The binder covers a patch of β-strands and loops with a tryptophan beside a glycine-rich turn and two aspartates on other loops. This surface belongs to a hypervirulence associated TUDOR domain-containing protein from Alphaproteobacteria.

Target sequence: MSKTYNKGTTVEWEWGNGTAKGEVQESFTEEVERQIDGNSVKRNADQDNPAYMIEQSDGSRVLKSHSELRKA

Starting minibinder, 88 residues: SSVKDLLRDFLEKLSLKEAREVMRGLNKSPVDFIEAVRKLAKKRGIDVKRLAREIRKEIAQDGDEAAAIFGAVINEVLKKKEKKHHHD

All structures and effects on binding here come from calculation rather than experiment.

In the starting model, binder L26, P30, I59 and A67 gather around target W15, while binder N27 and K28 form main-chain hydrogen bonds with target G18 and T19. Binder V31 rests against target Q56 and D58, and the binder's fourth helix lies across target I36, D37 and N39. Each trial modifies the best design so far, the incumbent, and is compared with it.

Trial 1 combines R to K at position 56 with A to S at position 67, and predicted affinity falls sharply. Binder R56 lies against target D37 and A67 against target W15, but the variant cannot be placed reliably. Serine brings a hydroxyl to an aromatic contact and lysine changes the charged group, so either could contribute.

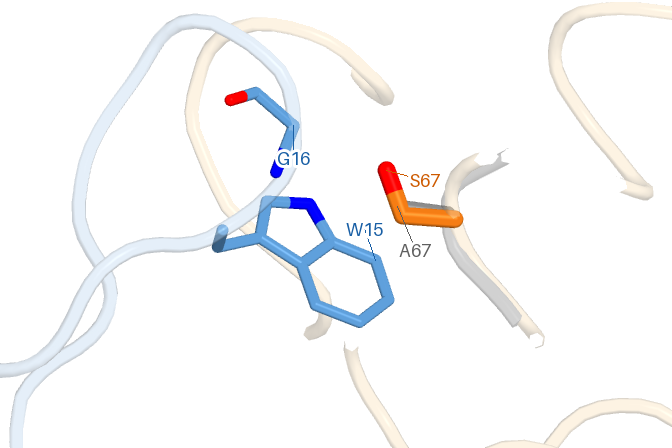
A to S at binder position 67, with the old side chain gray, the new one orange, and target W15 and G16 blue. These views use one predicted model apiece and draw its polar contacts as dashes; the description keeps to bonds found in a majority of the models.

Trial 2, A to V at position 52, ranks better and becomes the incumbent. Neither side chain keeps a contact with the target from this spot in helix 4, although binder N27 gains a hydrogen bond to target N17. The larger valine may adjust packing within the binder, which would make the benefit indirect.

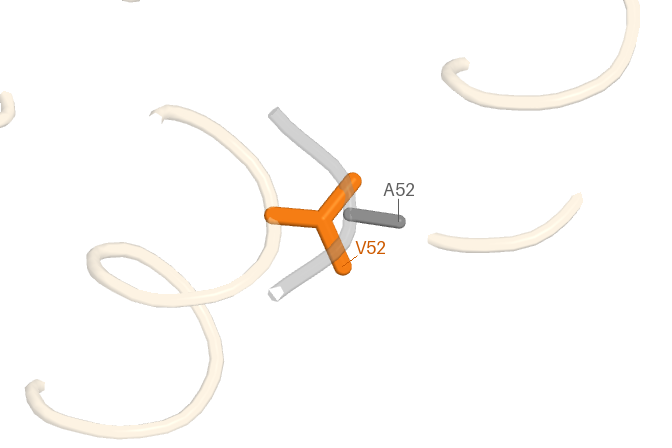
A to V at binder position 52, with no target residue near enough to show.

In trial 3, N to L at position 27 is predicted to destabilize the complex greatly. Binder N27, in helix 2, hydrogen-bonds to target N17 and pairs its backbone with target G18, whereas the leucine variant has no dependable binding mode. Leucine has the same backbone groups, so the likely problem is replacing a polar amide with hydrocarbon beside a polar turn.

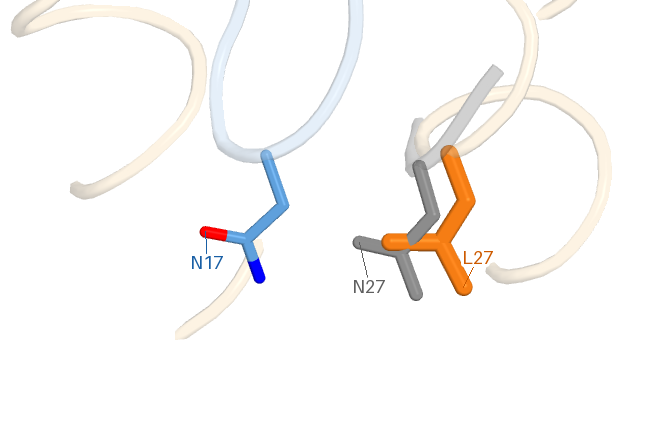
N to L at binder position 27, beside target N17.

Trial 4 makes two mutations, K to E at position 57 and D to F at position 64, and ranks far worse. In the incumbent, binder K57 only grazes target N39, as D64 does target E14. The variant's placement is uncertain. Such light contacts explain little, and the charge reversal cannot be separated from the added aromatic ring.

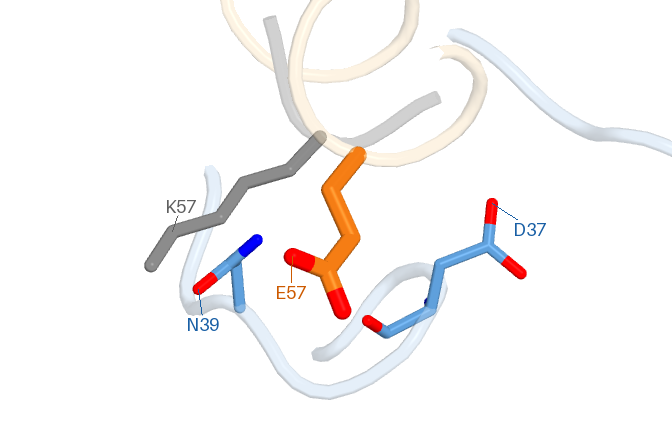
K to E at binder position 57, with target D37 and N39.

With I to V at position 34 and E to A at position 58, trial 5 raises predicted affinity, and both mutations are carried forward. These positions, in helices 3 and 4, have no persistent target contact before or after. Alanine's preference for helices or a change in internal packing might help, but neither mutation can be credited alone.

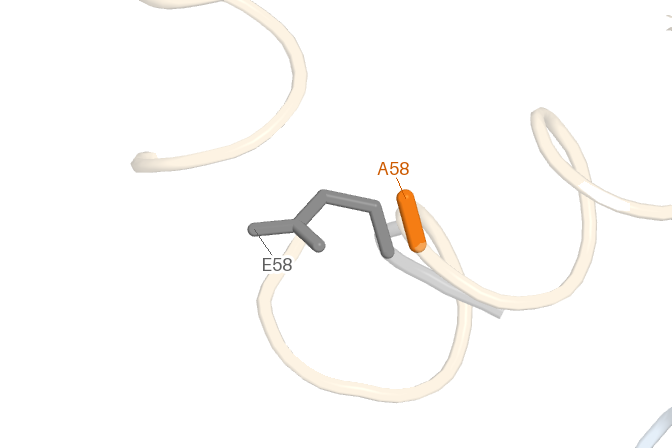
E to A at binder position 58, with no target residue within drawing range.

Trial 6 tests R to K at position 56 by itself, and predicted affinity is lower. In the current incumbent, binder R56 both leans on target D37 and forms a salt bridge with target D58. Lysine keeps the first contact but loses the bridge, and binder K57 loses its contact with target D37. Positive charge alone seems insufficient, perhaps because arginine's longer reach and broad guanidinium group let it serve both aspartates.

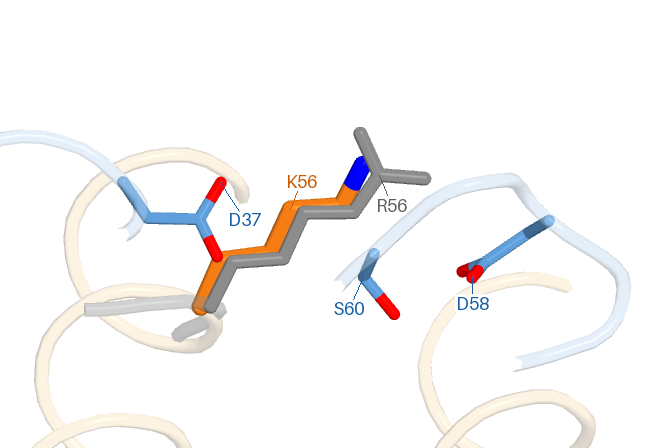
R to K at binder position 56, with target D37, D58 and S60.

Trial 7 pairs L to Y at position 26 with P to A at position 30, and the variant ranks far worse. Binder L26 touches target W15 and hydrogen-bonds to it through the backbone, while P30 fits against target W15 and A20. No credible arrangement emerges with both replaced. Two contacts with the same tryptophan change together, so the responsibility stays unresolved.

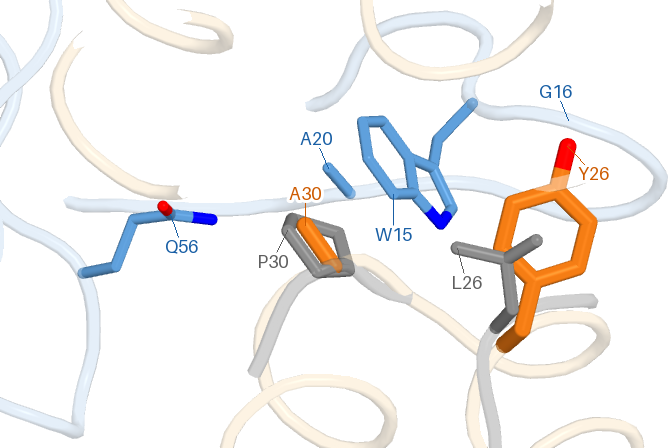
L to Y at binder position 26 and P to A at position 30, with target W15, G16, A20 and Q56.

For trial 8, K to D at position 57, predicted affinity is much lower. Binder K57 lies along target D37 and N39, and the aspartate variant yields no trustworthy complex. A short acidic side chain would plausibly give up that packing while bringing negative charge close to target D37.

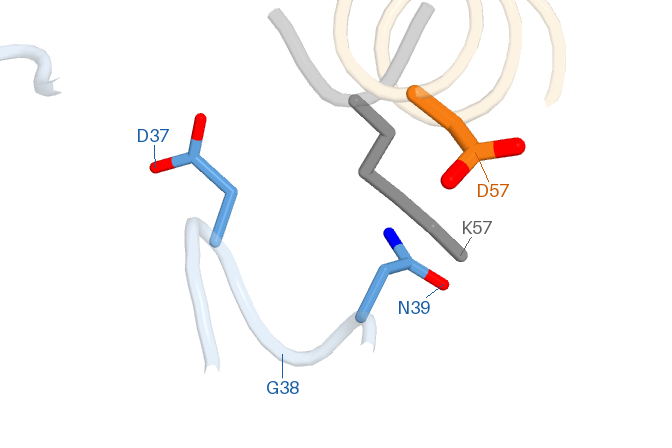
K to D at binder position 57, near target D37, G38 and N39.

Trial 9 changes A to F at position 67 and ranks worse. From helix 5, phenylalanine keeps alanine's contact with target W15 and also reaches target G16. However, binder N27 loses its hydrogen bonds to target N17 and G18, and binder K28 loses its backbone bond to target T19. The ring may be nudging the target's turn away from helix 2.

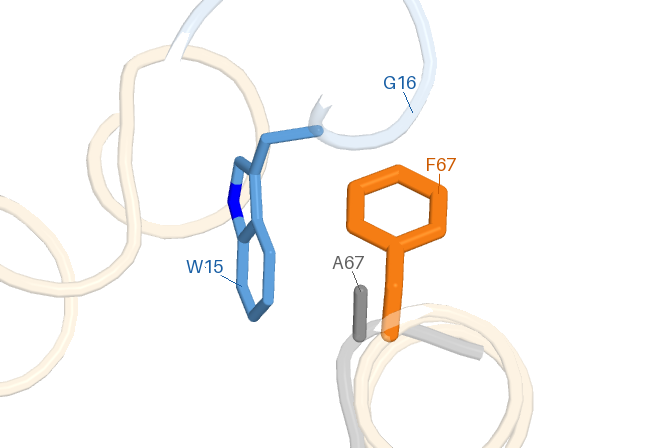
A to F at binder position 67, with target W15 and G16.

In trial 10, A to H at position 67 leaves predicted affinity about the same, and the incumbent stays. Histidine also adds target G16 to the W15 contact, and binder N27 again loses both hydrogen bonds. This time binder K28 keeps its backbone bond and binder Q61 gains a hydrogen bond to target N39, so gains and losses may roughly cancel.

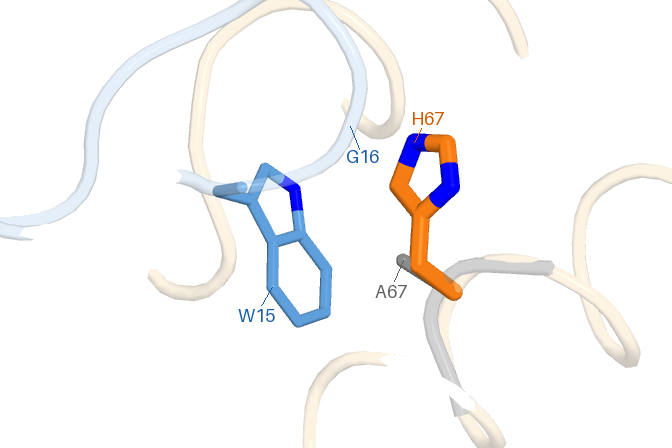
A to H at binder position 67, beside target W15 and G16.

Trial 11, A to M at position 67, sends predicted affinity steeply down. Methionine likewise reaches target W15 and G16, with the same losses at binder N27, but now binder L26 also stops packing against target W15. The flexible chain may compete with its own neighbor for the tryptophan. What a larger residue displaces here seems to matter more than size alone.

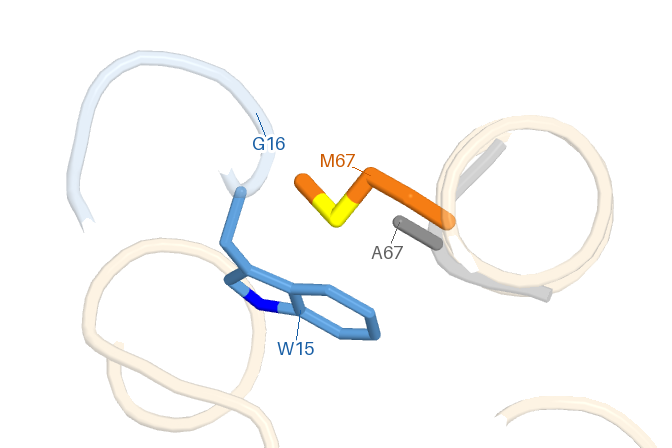
A to M at binder position 67, near target W15 and G16.

Trial 12 introduces S to D at position 29 and A to T at position 67, which together are predicted to destabilize the complex severely. Binder S29, in a loop, brushes target W15 and T19, and A67 sits against that same tryptophan. The variant cannot be positioned with confidence. Either a new charge or a branched polar side chain could be unwelcome beside the ring.

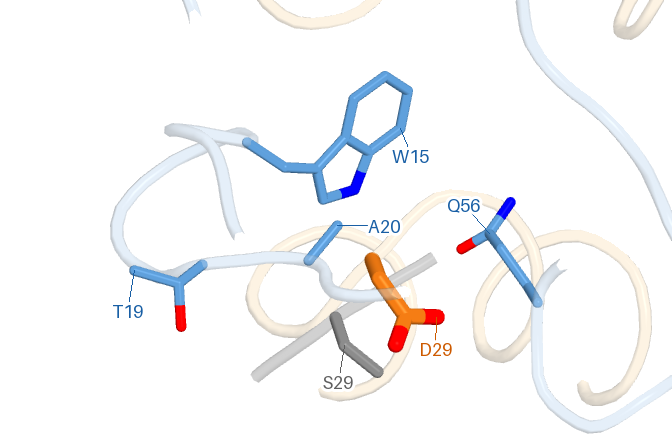
S to D at binder position 29, with target W15, T19, A20 and Q56.

Trial 13 changes L to F at position 26, and predicted affinity rises, making this the incumbent. Phenylalanine preserves both the backbone hydrogen bond and the packing with target W15, though binder N27 loses its hydrogen bond to target N17. An aromatic ring may fit the indole better than leucine does. The gain also suggests that the bond to target N17 is dispensable.

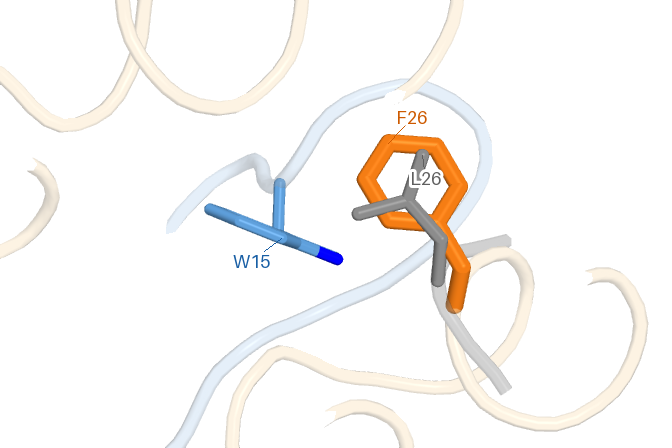
L to F at binder position 26, beside target W15.

Trial 14 combines P to L at position 30 with A to L at position 67 and ranks far worse. Both original residues touch target W15, with binder P30 also meeting target A20, and the variant has no reliable docking geometry. Two bulkier side chains may crowd the tryptophan, though their separate effects are unknown.

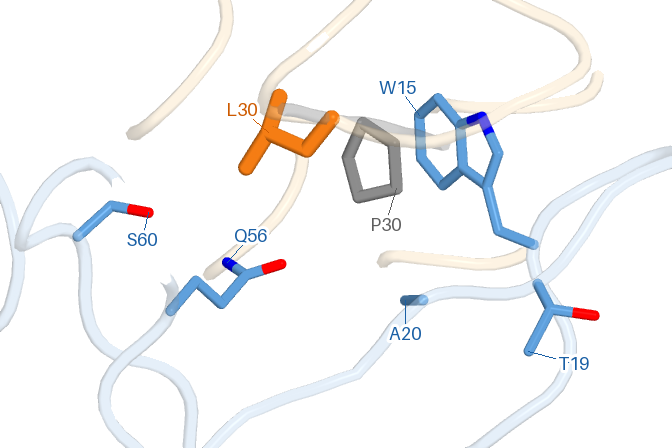
P to L at binder position 30, overlaid on the earlier design's pose, with target W15, T19, A20, Q56 and S60.

In trial 15, P to I at position 30 gives a much lower predicted affinity. Proline's fit against target W15 and A20 gives way to an uncertain placement of the whole binder. Isoleucine is also nonpolar, so the site probably depends on proline's compact ring, or on the backbone restraint it supplies at the start of helix 3.

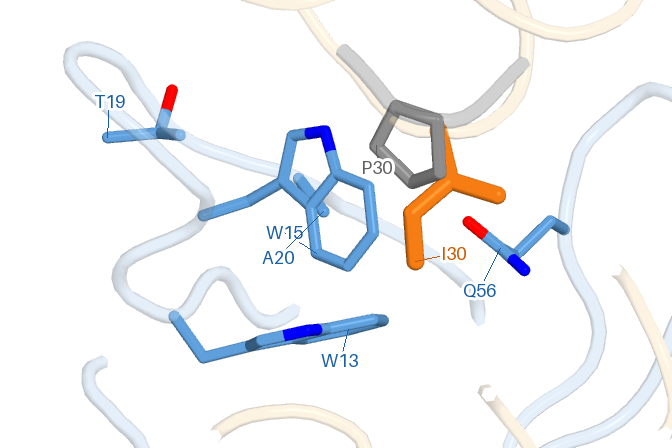
P to I at binder position 30, with target W13, W15, T19, A20 and Q56.

Trial 16, R to Q at position 56, is predicted to destabilize the complex. Glutamine still rests on target D37, but its neutral amide cannot replace the salt bridge to target D58. Lysine loses the same bridge, so both results point to that interaction as arginine's advantage.

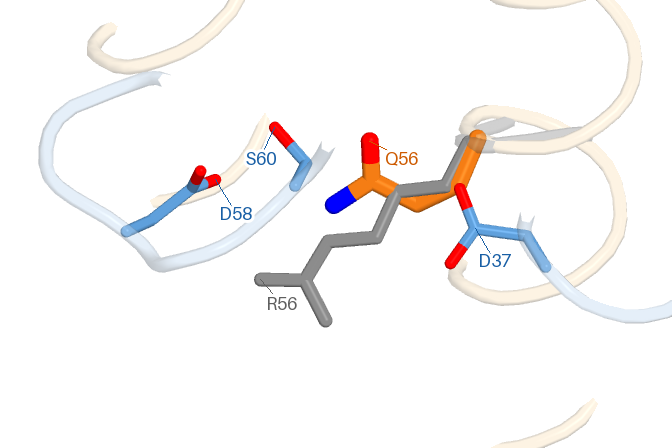
R to Q at binder position 56, near target D37, D58 and S60.

With A to E at position 67 in trial 17, predicted affinity falls a long way. Alanine offers target W15 a small nonpolar surface, while the glutamate variant finds no convincing bound position. Partly burying a carboxylate against the tryptophan would probably cost hydration with little in return.

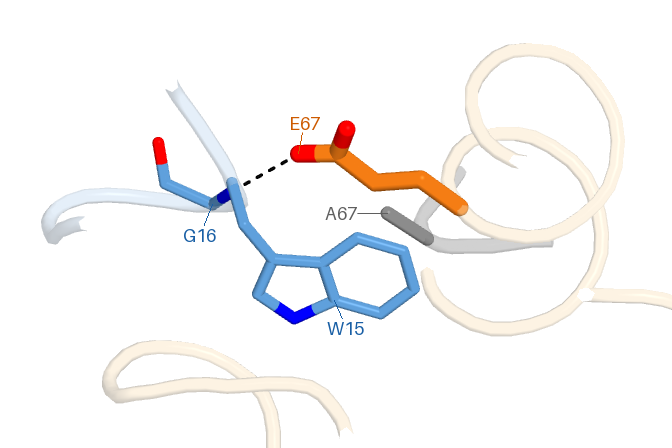
A to E at binder position 67, with target W15 and G16.

Trial 18 changes D to K at position 64 and ranks far worse. Binder D64 makes only glancing contact with target E14, and lysine makes no lasting target contact despite the apparently attractive charge. The contacts do not explain so large a drop. One possibility is that aspartate helps stabilize the beginning of helix 5.

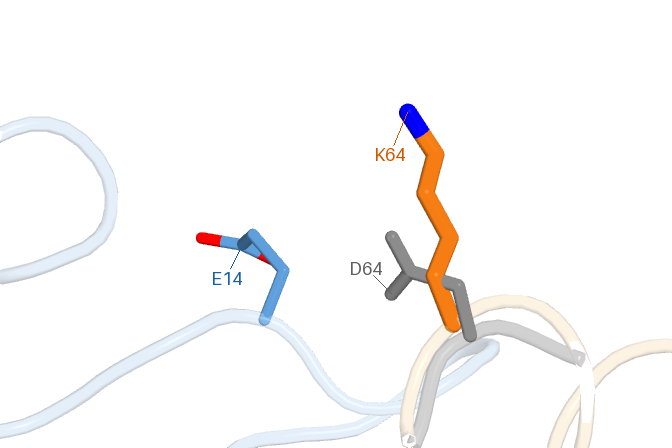
D to K at binder position 64, near target E14.

The best design overall is the one from trial 13, which ranks far better than the start and has a confidently predicted interface. It carries L to F at position 26, I to V at position 34, A to V at position 52 and E to A at position 58.

Final sequence: SSVKDLLRDFLEKLSLKEAREVMRGFNKSPVDFVEAVRKLAKKRGIDVKRLVREIRKAIAQDGDEAAAIFGAVINEVLKKKEKKHHHD

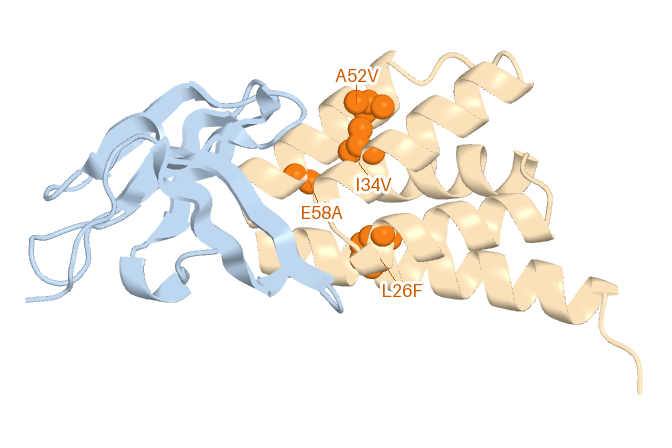
The whole final complex, with the target pale blue, the binder pale orange, and side chains that differ from the start as orange spheres.

The predictions favor a close nonpolar fit around target W15: phenylalanine at binder position 26, proline at 30 and alanine at 67, alongside the untested I59. Histidine is tolerated at 67, but phenylalanine, methionine and glutamate are best avoided. Next to this cluster, they favor keeping the backbone bonds from binder positions 27 and 28 to target G18 and T19, with asparagine preferred over leucine at 27.

Along the acidic loops, the models prefer arginine at binder position 56 to bridge to target D58, and lysine rather than an acid at 57 beside target D37 and N39. Binder V31 and A60 add packing, though neither is varied here. Away from the main contacts, the predictions support binder V52, the V34 and A58 pair, and aspartate over lysine at 64. Above all, they argue against adding bulk or charge that disturbs the existing fit around the target's tryptophan and its neighboring turn.